Changing a nanobody against a bacterial GntR family regulator

The target is a bacterial GntR family transcriptional regulator.

Target sequence: MLPFSVTIRPGRALHDQVVFAVTKAVITGQLQPGDRFPSVRTLSQELKINPNTAQKVLTTLVERGLLEARPGIGTTVAAWRPASGAGRRAALADQIDRLVVEAKRLGLDVSDLVDAIRREWK

Starting nanobody: QVQLQESGGGLVQAGGSLRLSCAASAAIFDNYFMGWYRQAPGKERAAAAAAAAAGGGGAADSVKGRFTISRDNAKNTVYLQMNSLKPEDTAVYYCAAYDFDAAEYVYWGQGTQVTVSS

Here is the predicted structure of the unmutated complex.
Amino acid sequence: MLPFSVTIRPGRALHDQVVFAVTKAVITGQLQPGDRFPSVRTLSQELKINPNTAQKVLTTLVERGLLEARPGIGTTVAAWRPASGAGRRAALADQIDRLVVEAKRLGLDVSDLVDAIRREWK
Amino acid sequence: QVQLQESGGGLVQAGGSLRLSCAASAAIFDNYFMGWYRQAPGKERAAAAAAAAAGGGGAADSVKGRFTISRDNAKNTVYLQMNSLKPEDTAVYYCAAYDFDAAEYVYWGQGTQVTVSS
Repeated sequence: MLPFSVTIRPGRALHDQVVFAVTKAVITGQLQPGDRFPSVRTLSQELKINPNTAQKVLTTLVERGLLEARPGIGTTVAAWRPASGAGRRAALADQIDRLVVEAKRLGLDVSDLVDAIRREWK
Repeated sequence: QVQLQESGGGLVQAGGSLRLSCAASAAIFDNYFMGWYRQAPGKERAAAAAAAAAGGGGAADSVKGRFTISRDNAKNTVYLQMNSLKPEDTAVYYCAAYDFDAAEYVYWGQGTQVTVSS
């Protein structure tokens, strides 16, 4: 059993979906600083993924500062902080570009996007 | 056999900058979390940047924004950009690879000396 919720959708890389689910759990407080995080074996077993994929998930989450690698102990949830510096808005630029293109393909306008964002911002 | 190789150390004046490099084999670069550690004279080895391989910020940012980690995936190389260096940063800097399954750093480089003069 995993200490975070994940809904796997076809057509998207499993690695990316798991990383997002954990990121969301940390940001929303479902996972708190100091909490023990599942091992490579536990992730591999519960998600039915290759152990190398589970290790890459942990690598990504530690690199982003959401988890902490503690030698001799295992992996724990880090005291994360929001990104800082001038590159903060630029980090989202590609994601926003893709969102706008898809929204226009579906016939949505900017007010539809703004309303949706306001509903999700919690 | 050397699996991780650091370079780029040297003598630098306080306030200066250095960029350290850690060349790794593809197997290590792709599959392990890579970090930078430092060991000052007479001190135990300590983390210089715990989230060393992250492209979007990491432990270097948490060390007051002076040290920044980046990577070049084409060269299997991780960098530590060190700015605004202080004499207290004088140490041997090591690149290391962490295995989450073993919960240990399983590969270490030989180290590169950084000396910051007043």

Every effect described here rests on how a predicted structure is rated at its interface, so structures and outcomes alike are computed rather than measured.

The first round puts serine in place of Gly57 in CDR2 and valine in place of Tyr98 in CDR3, numbering sequentially along each chain. Gly57 only grazes the target's Glu63, while Tyr98 lies against its Ala69 and Pro71. The pair is predicted to be damaging, and the starting design remains the parent. The variant has no reliable placement on the target. Valine may be too short to replace the ring, but the two changes cannot be separated.

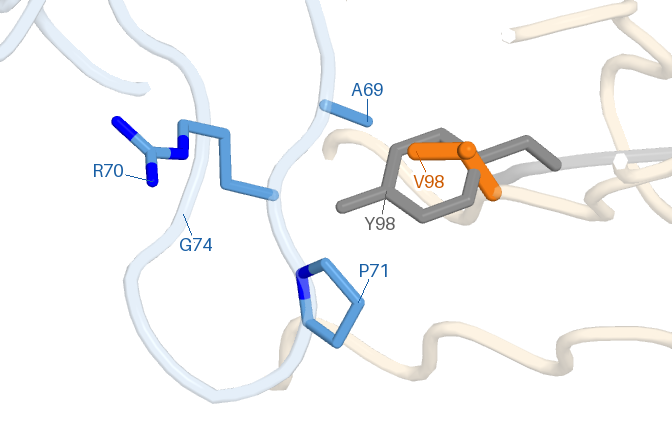
Valine (orange, as for all new side chains) in place of Tyr98 (gray, as for all old ones), with target Ala69, Arg70, Pro71 and Gly74 in blue. Throughout, dashed lines are the polar contacts of just the one model drawn; the text counts only contacts that most of the models share.

Round two tries arginine in place of Tyr98 alone, again removing the ring from target Ala69 and Pro71. Predicted affinity is lower, and the change is dropped. No dependable pose emerges, but a flexible, charged side chain is plausibly a poor match for this small nonpolar patch.

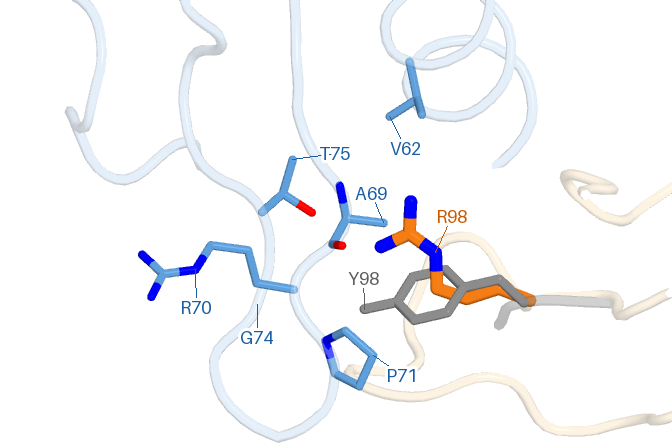
Arginine in place of Tyr98, overlaid on the parent's pose, with target Val62, Ala69, Arg70, Pro71, Gly74 and Thr75.

Round three puts tryptophan in place of Tyr105, a CDR3 residue resting on target Pro71. The calculation favors it, and this design becomes the parent. Trp105 covers both Ala69 and Pro71 of the target and hydrogen bonds to the Ala69 backbone, so the broader ring and its NH donor probably suit this strand and the adjoining loop. The nanobody also shifts. Its Tyr37 meets target Pro71, its Tyr98 leaves that proline to hydrogen bond with target Thr75, and its Ala103 loses a backbone bond to target Gly72.

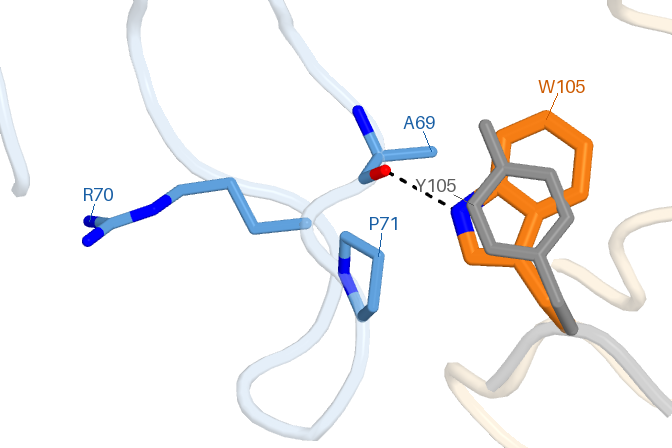
Tryptophan in place of Tyr105, with the earlier binder overlaid on the new pose, beside target Ala69, Arg70 and Pro71.

Round four combines threonine in place of Gly56 with asparagine in place of Tyr98. Gly56, in CDR2, just brushes target Glu63, while Tyr98 now sits against target Ala69 and Gly74 and bonds to Thr75. The variant is predicted to bind much more weakly and is set aside. It cannot be placed with confidence. Asparagine can hydrogen bond but presumably lacks the ring's reach and surface, though the threonine may contribute too.

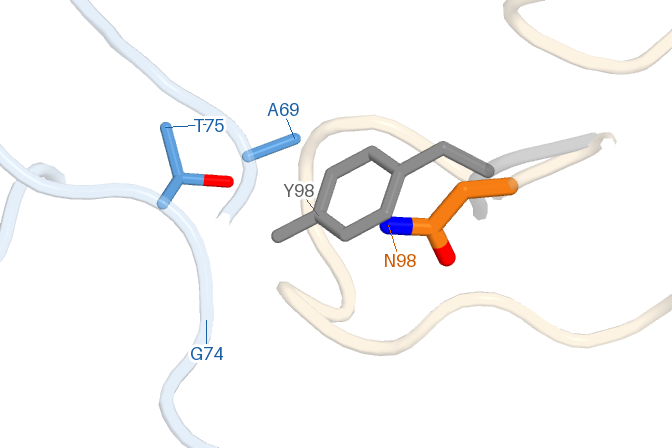
Asparagine in place of Tyr98, overlaid on the parent's pose, with target Ala69, Gly74 and Thr75.

Round five brings isoleucine in place of Asn31 in CDR1 and glycine in place of Ala53 in CDR2. Asn31 scarcely reaches target Gln55, and Ala53 has no consistent partner. The modelled interaction gets stronger, and both changes are carried forward. Ile31 lies along the target helix against Asn52, Gln55 and Lys56, with its backbone bonded to Thr59, while Gly53 skims the target between Val62 and Glu68. The pose moves again, bringing the binder's Tyr32 against Gln55 and its Phe33 into a backbone bond with Thr59 and contact with Glu63. The binder's Tyr37 and Tyr98 give up their contacts with target Pro71 and Thr75, respectively. Isoleucine may seat CDR1 on the aliphatic parts of the helix's polar side chains, although neither change is tested alone.

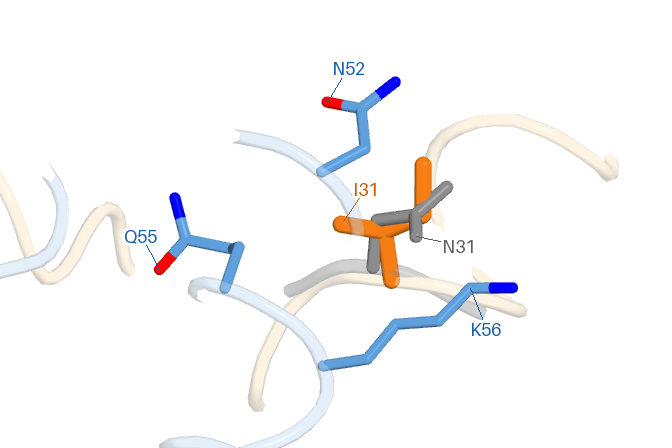
Isoleucine in place of Asn31, with the earlier binder overlaid on the new pose, beside target Asn52, Gln55 and Lys56.

Round six tests glutamine in place of Tyr98, which in this parent is back against target Ala69 and Pro71. The change is disfavored by the calculation, so tyrosine stays. The nanobody adopts a different pose in which Gln98 has no lasting contact. Together with the earlier replacements, this suggests that the site needs a broad aromatic surface.

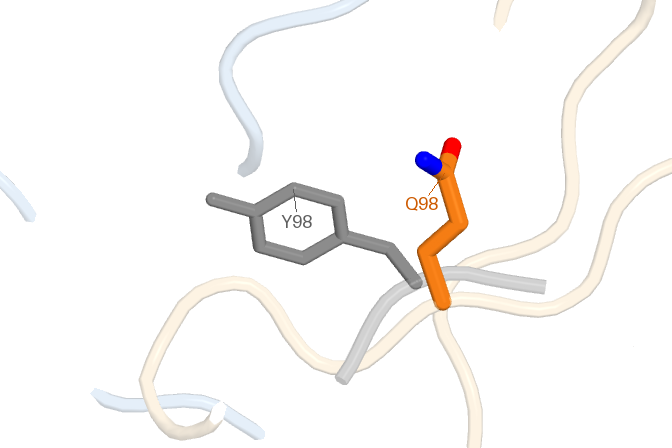
Glutamine in place of Tyr98, with the earlier binder overlaid on the new pose and no target residue near enough to draw.

Round seven has valine in place of Ile31 and asparagine in place of Asp99. Ile31 contacts target Asn52, Gln55 and Lys56, and Asp99 in CDR3 lightly touches Gln55. Predicted affinity is essentially unchanged, and the parent is retained. Val31 keeps the backbone bond to target Thr59 and the packing except with Lys56, while Asn99 remains peripheral. A smaller beta-branched residue seems sufficient at position 31.

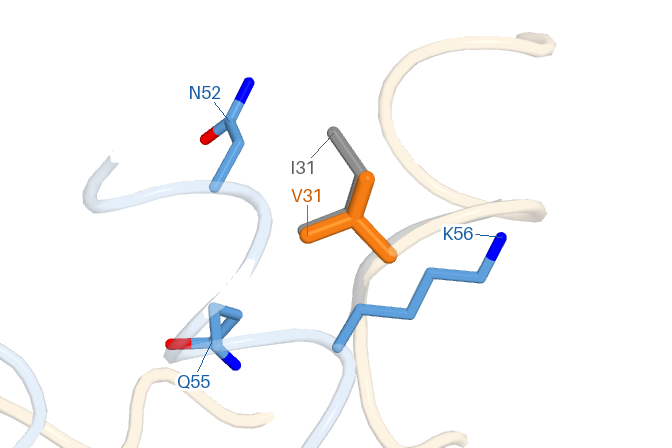
Valine in place of Ile31, with target Asn52, Gln55 and Lys56.

In round eight, CDR2 takes lysine in place of Gly53 and alanine in place of Gly55. The former glycine has glancing contacts from target Val62 to Glu68, and the latter has none that persist. The pair is predicted to be tolerated, without gain, and is not adopted. Lys53 only brushes target Val62 and Ala55 stays clear, so both positions apparently have room for a side chain.

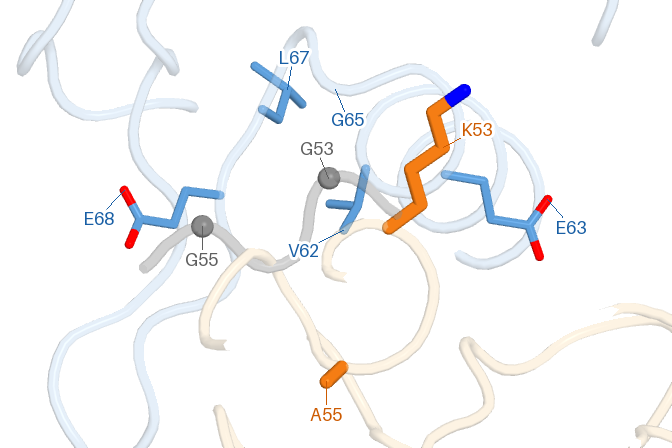
Lysine in place of Gly53 and alanine in place of Gly55, with target Val62, Glu63, Gly65, Leu67 and Glu68.

Round nine puts glutamate in place of Ala54 in CDR2 and isoleucine in place of Asp101 in CDR3. Ala54 grazes target Ala69, whereas Asp101 sits on target Val40 and forms a salt bridge with Arg41. The modelled interaction gets weaker, and the parent stands. Ile101 still meets Val40 but cannot pair with the arginine, and Glu54 finds no steady partner. The lost salt bridge is a likely cause, though it is not isolated here.

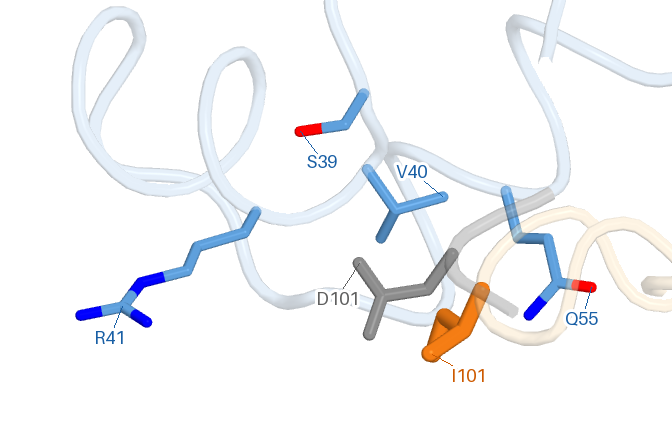
Isoleucine in place of Asp101, with target Ser39, Val40, Arg41 and Gln55.

Round ten alters CDR1 with glutamate in place of Asp30, which is at the fringe of target Lys56, and serine in place of Tyr32, which leans on target Gln55. The calculation strongly disfavors the pair, and neither is kept. With no trustworthy pose, one can only suggest that removing the ring leaves CDR1 poorly supported on the helix.

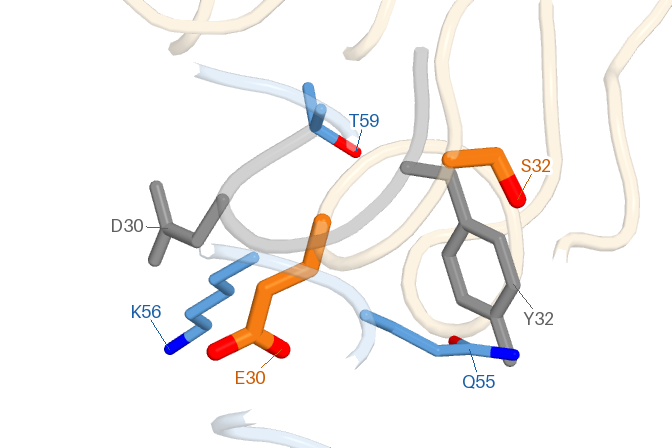
Serine in place of Tyr32 and glutamate in place of Asp30, with target Gln55, Lys56 and Thr59.

Round eleven tries leucine in place of Asp99, whose contact with target Gln55 is marginal. Predicted affinity is far lower, and aspartate stays. The variant has no reliable pose, and so slight a contact does not explain the loss. Since asparagine is tolerated in round seven, a small polar residue here may help shape CDR3.

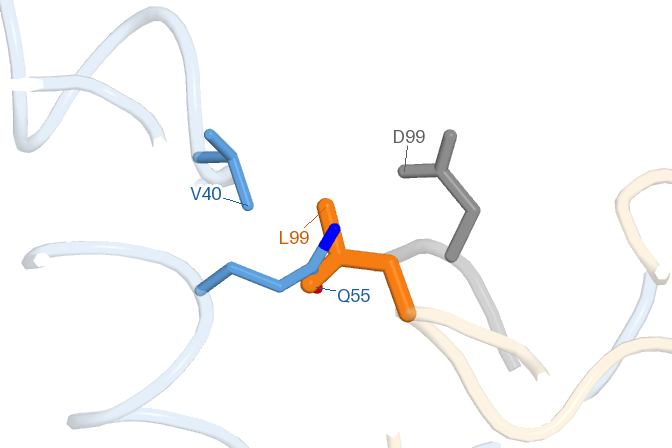
Leucine in place of Asp99, overlaid on the parent's pose, with target Val40 and Gln55.

Round twelve pairs tyrosine in place of Phe100 with leucine in place of Ala103, both in CDR3. Phe100 nestles among target Gln55, Leu58, Thr59, Val62 and Ala69, and Ala103 is again bonded backbone to backbone with target Gly72. This is predicted to be severely damaging, and the parent is unchanged. No convincing placement results. The added hydroxyl may fit badly in a largely nonpolar hollow, or leucine may crowd the target loop.

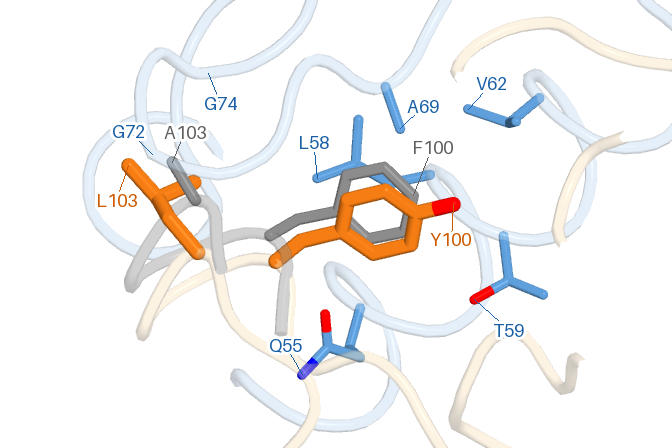
Tyrosine in place of Phe100 and leucine in place of Ala103, with target Gln55, Leu58, Thr59, Val62, Ala69, Gly72 and Gly74.

Round thirteen introduces tyrosine in place of Phe33 in CDR1 and glycine in place of Ala52 in CDR2. Phe33 lies across target Thr59, Val62 and Glu63, and Ala52 skims the helix end from Val62 to Gly65. The variant is predicted to bind more tightly and becomes the parent. Tyr33 keeps the same contacts, including the backbone bond to Thr59, while Gly52 gains a main-chain hydrogen bond with Glu63. Losing the methyl group may let CDR2 approach more closely, but the tyrosine could share the credit.

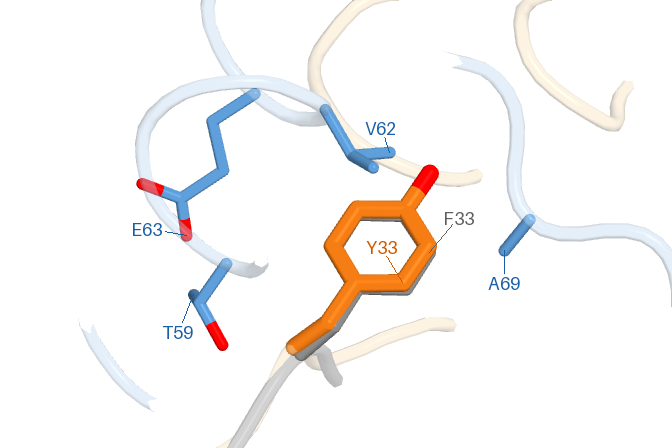
Tyrosine in place of Phe33, with target Thr59, Val62, Glu63 and Ala69.

Round fourteen sets asparagine in place of Gly52 and arginine in place of Asp101. Gly52 holds its bond to target Glu63, and Asp101 now touches target Val40 and bonds to the Arg41 backbone. The pair is disfavored by the calculation and dropped. Asn52 contacts Glu63 and bonds to its backbone, while Arg101 retains only Val40. The binder's Tyr32 and Tyr98 also lose contacts with target Gln55. A positive charge beside Arg41 is probably unwelcome, though the bulk added at position 52 may matter too.

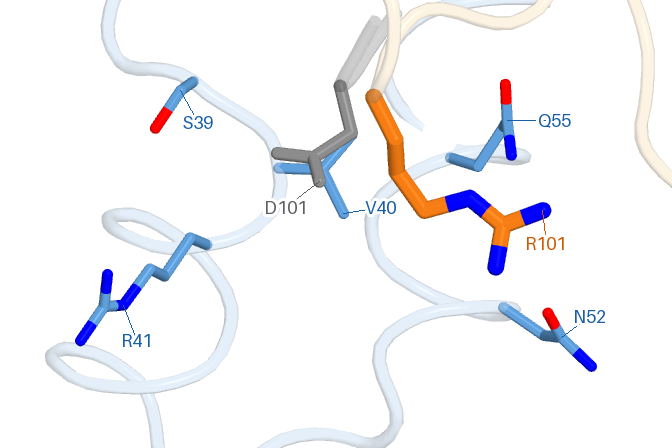
Arginine in place of Asp101, with target Ser39, Val40, Arg41, Asn52 and Gln55.

Round fifteen uses phenylalanine in place of Tyr32, which rests on target Gln55, and serine in place of Glu104, a CDR3 residue bonded to the backbone of target Gly72. The modelled interaction is about as strong as before, so the parent remains. Phe32 keeps the packing, suggesting that the hydroxyl is dispensable. Ser104 has no steady contact. Elsewhere the binder's Asp99 gains a hydrogen bond to Gln55, while its Tyr98 and Asp101 lose theirs to target Gln55 and Arg41.

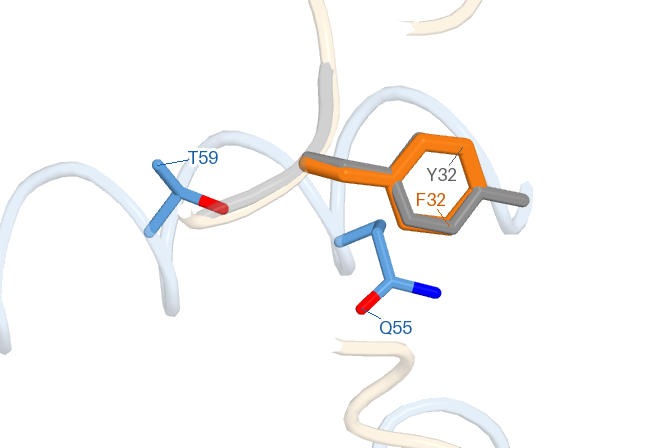
Phenylalanine in place of Tyr32, with target Gln55 and Thr59.

Round sixteen puts leucine in place of Ile31, which lies against target Asn52 and Gln55 with its backbone bonded to Thr59. Predicted affinity is much lower, and isoleucine is kept. Leu31 loses that packing and makes only a backbone bond to Gln55. As the nanobody shifts, its Tyr32, Tyr33 and Ala51 lose helix contacts, and new contacts form with target Ala69, Pro71 and Arg81. Given the result with valine, branching at the beta carbon seems to matter more than hydrophobicity alone.

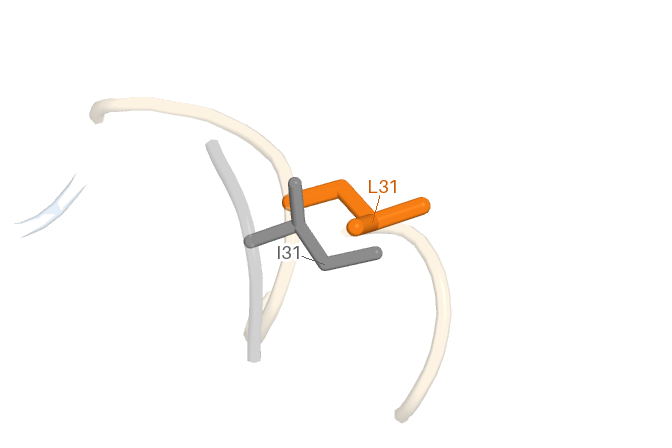
Leucine in place of Ile31, with the earlier binder overlaid on the new pose and no target residue near enough to draw.

The best design overall comes from round thirteen and is predicted to bind far more tightly than the start, with a confidently modelled interface. Its new residues are Ile31, Tyr33, Gly52, Gly53 and Trp105.

Final nanobody: QVQLQESGGGLVQAGGSLRLSCAASAAIFDIYYMGWYRQAPGKERAAAAAAGGAGGGGAADSVKGRFTISRDNAKNTVYLQMNSLKPEDTAVYYCAAYDFDAAEWVYWGQGTQVTVSS

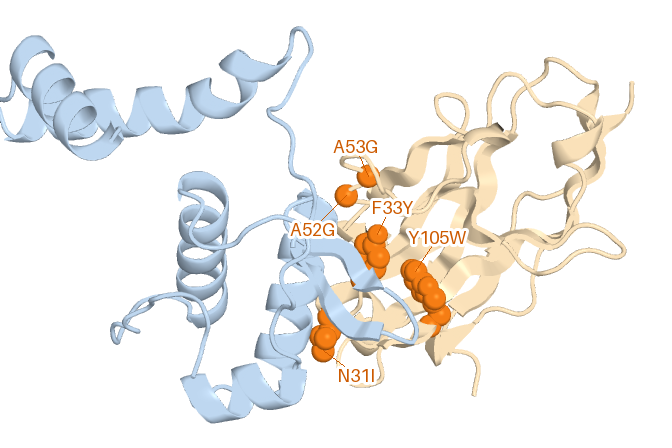
The whole final complex, with the target pale blue, the binder pale orange and side chains that differ from the start as orange spheres.

The predictions favor a binder that covers the target helix from Asn52 to Glu63 and reaches the nearby Ala69 to Gly72 segment. In CDR1 they favor a beta-branched hydrophobic residue at 31 and aromatic rings at 32 and 33. CDR2 is small where it meets target Glu63, through Ala51 and Gly52, and framework Arg71 forms a salt bridge to the same glutamate. In CDR3 they favor Tyr98 against target Ala69 and Pro71, a small polar residue at 99, Phe100 between helix and strand, Asp101 beside target Arg41, and Ala103 at target Gly72. Tryptophan at 105 is favored when introduced, although it is not among the main final contacts.

The calculations argue most directly against replacing Tyr98 with a flexible polar or charged residue, and against leucine at 31 or 99. Paired changes also caution against removing the ring at 32, putting a hydrophobic or positive residue at 101, and enlarging 100 and 103 together.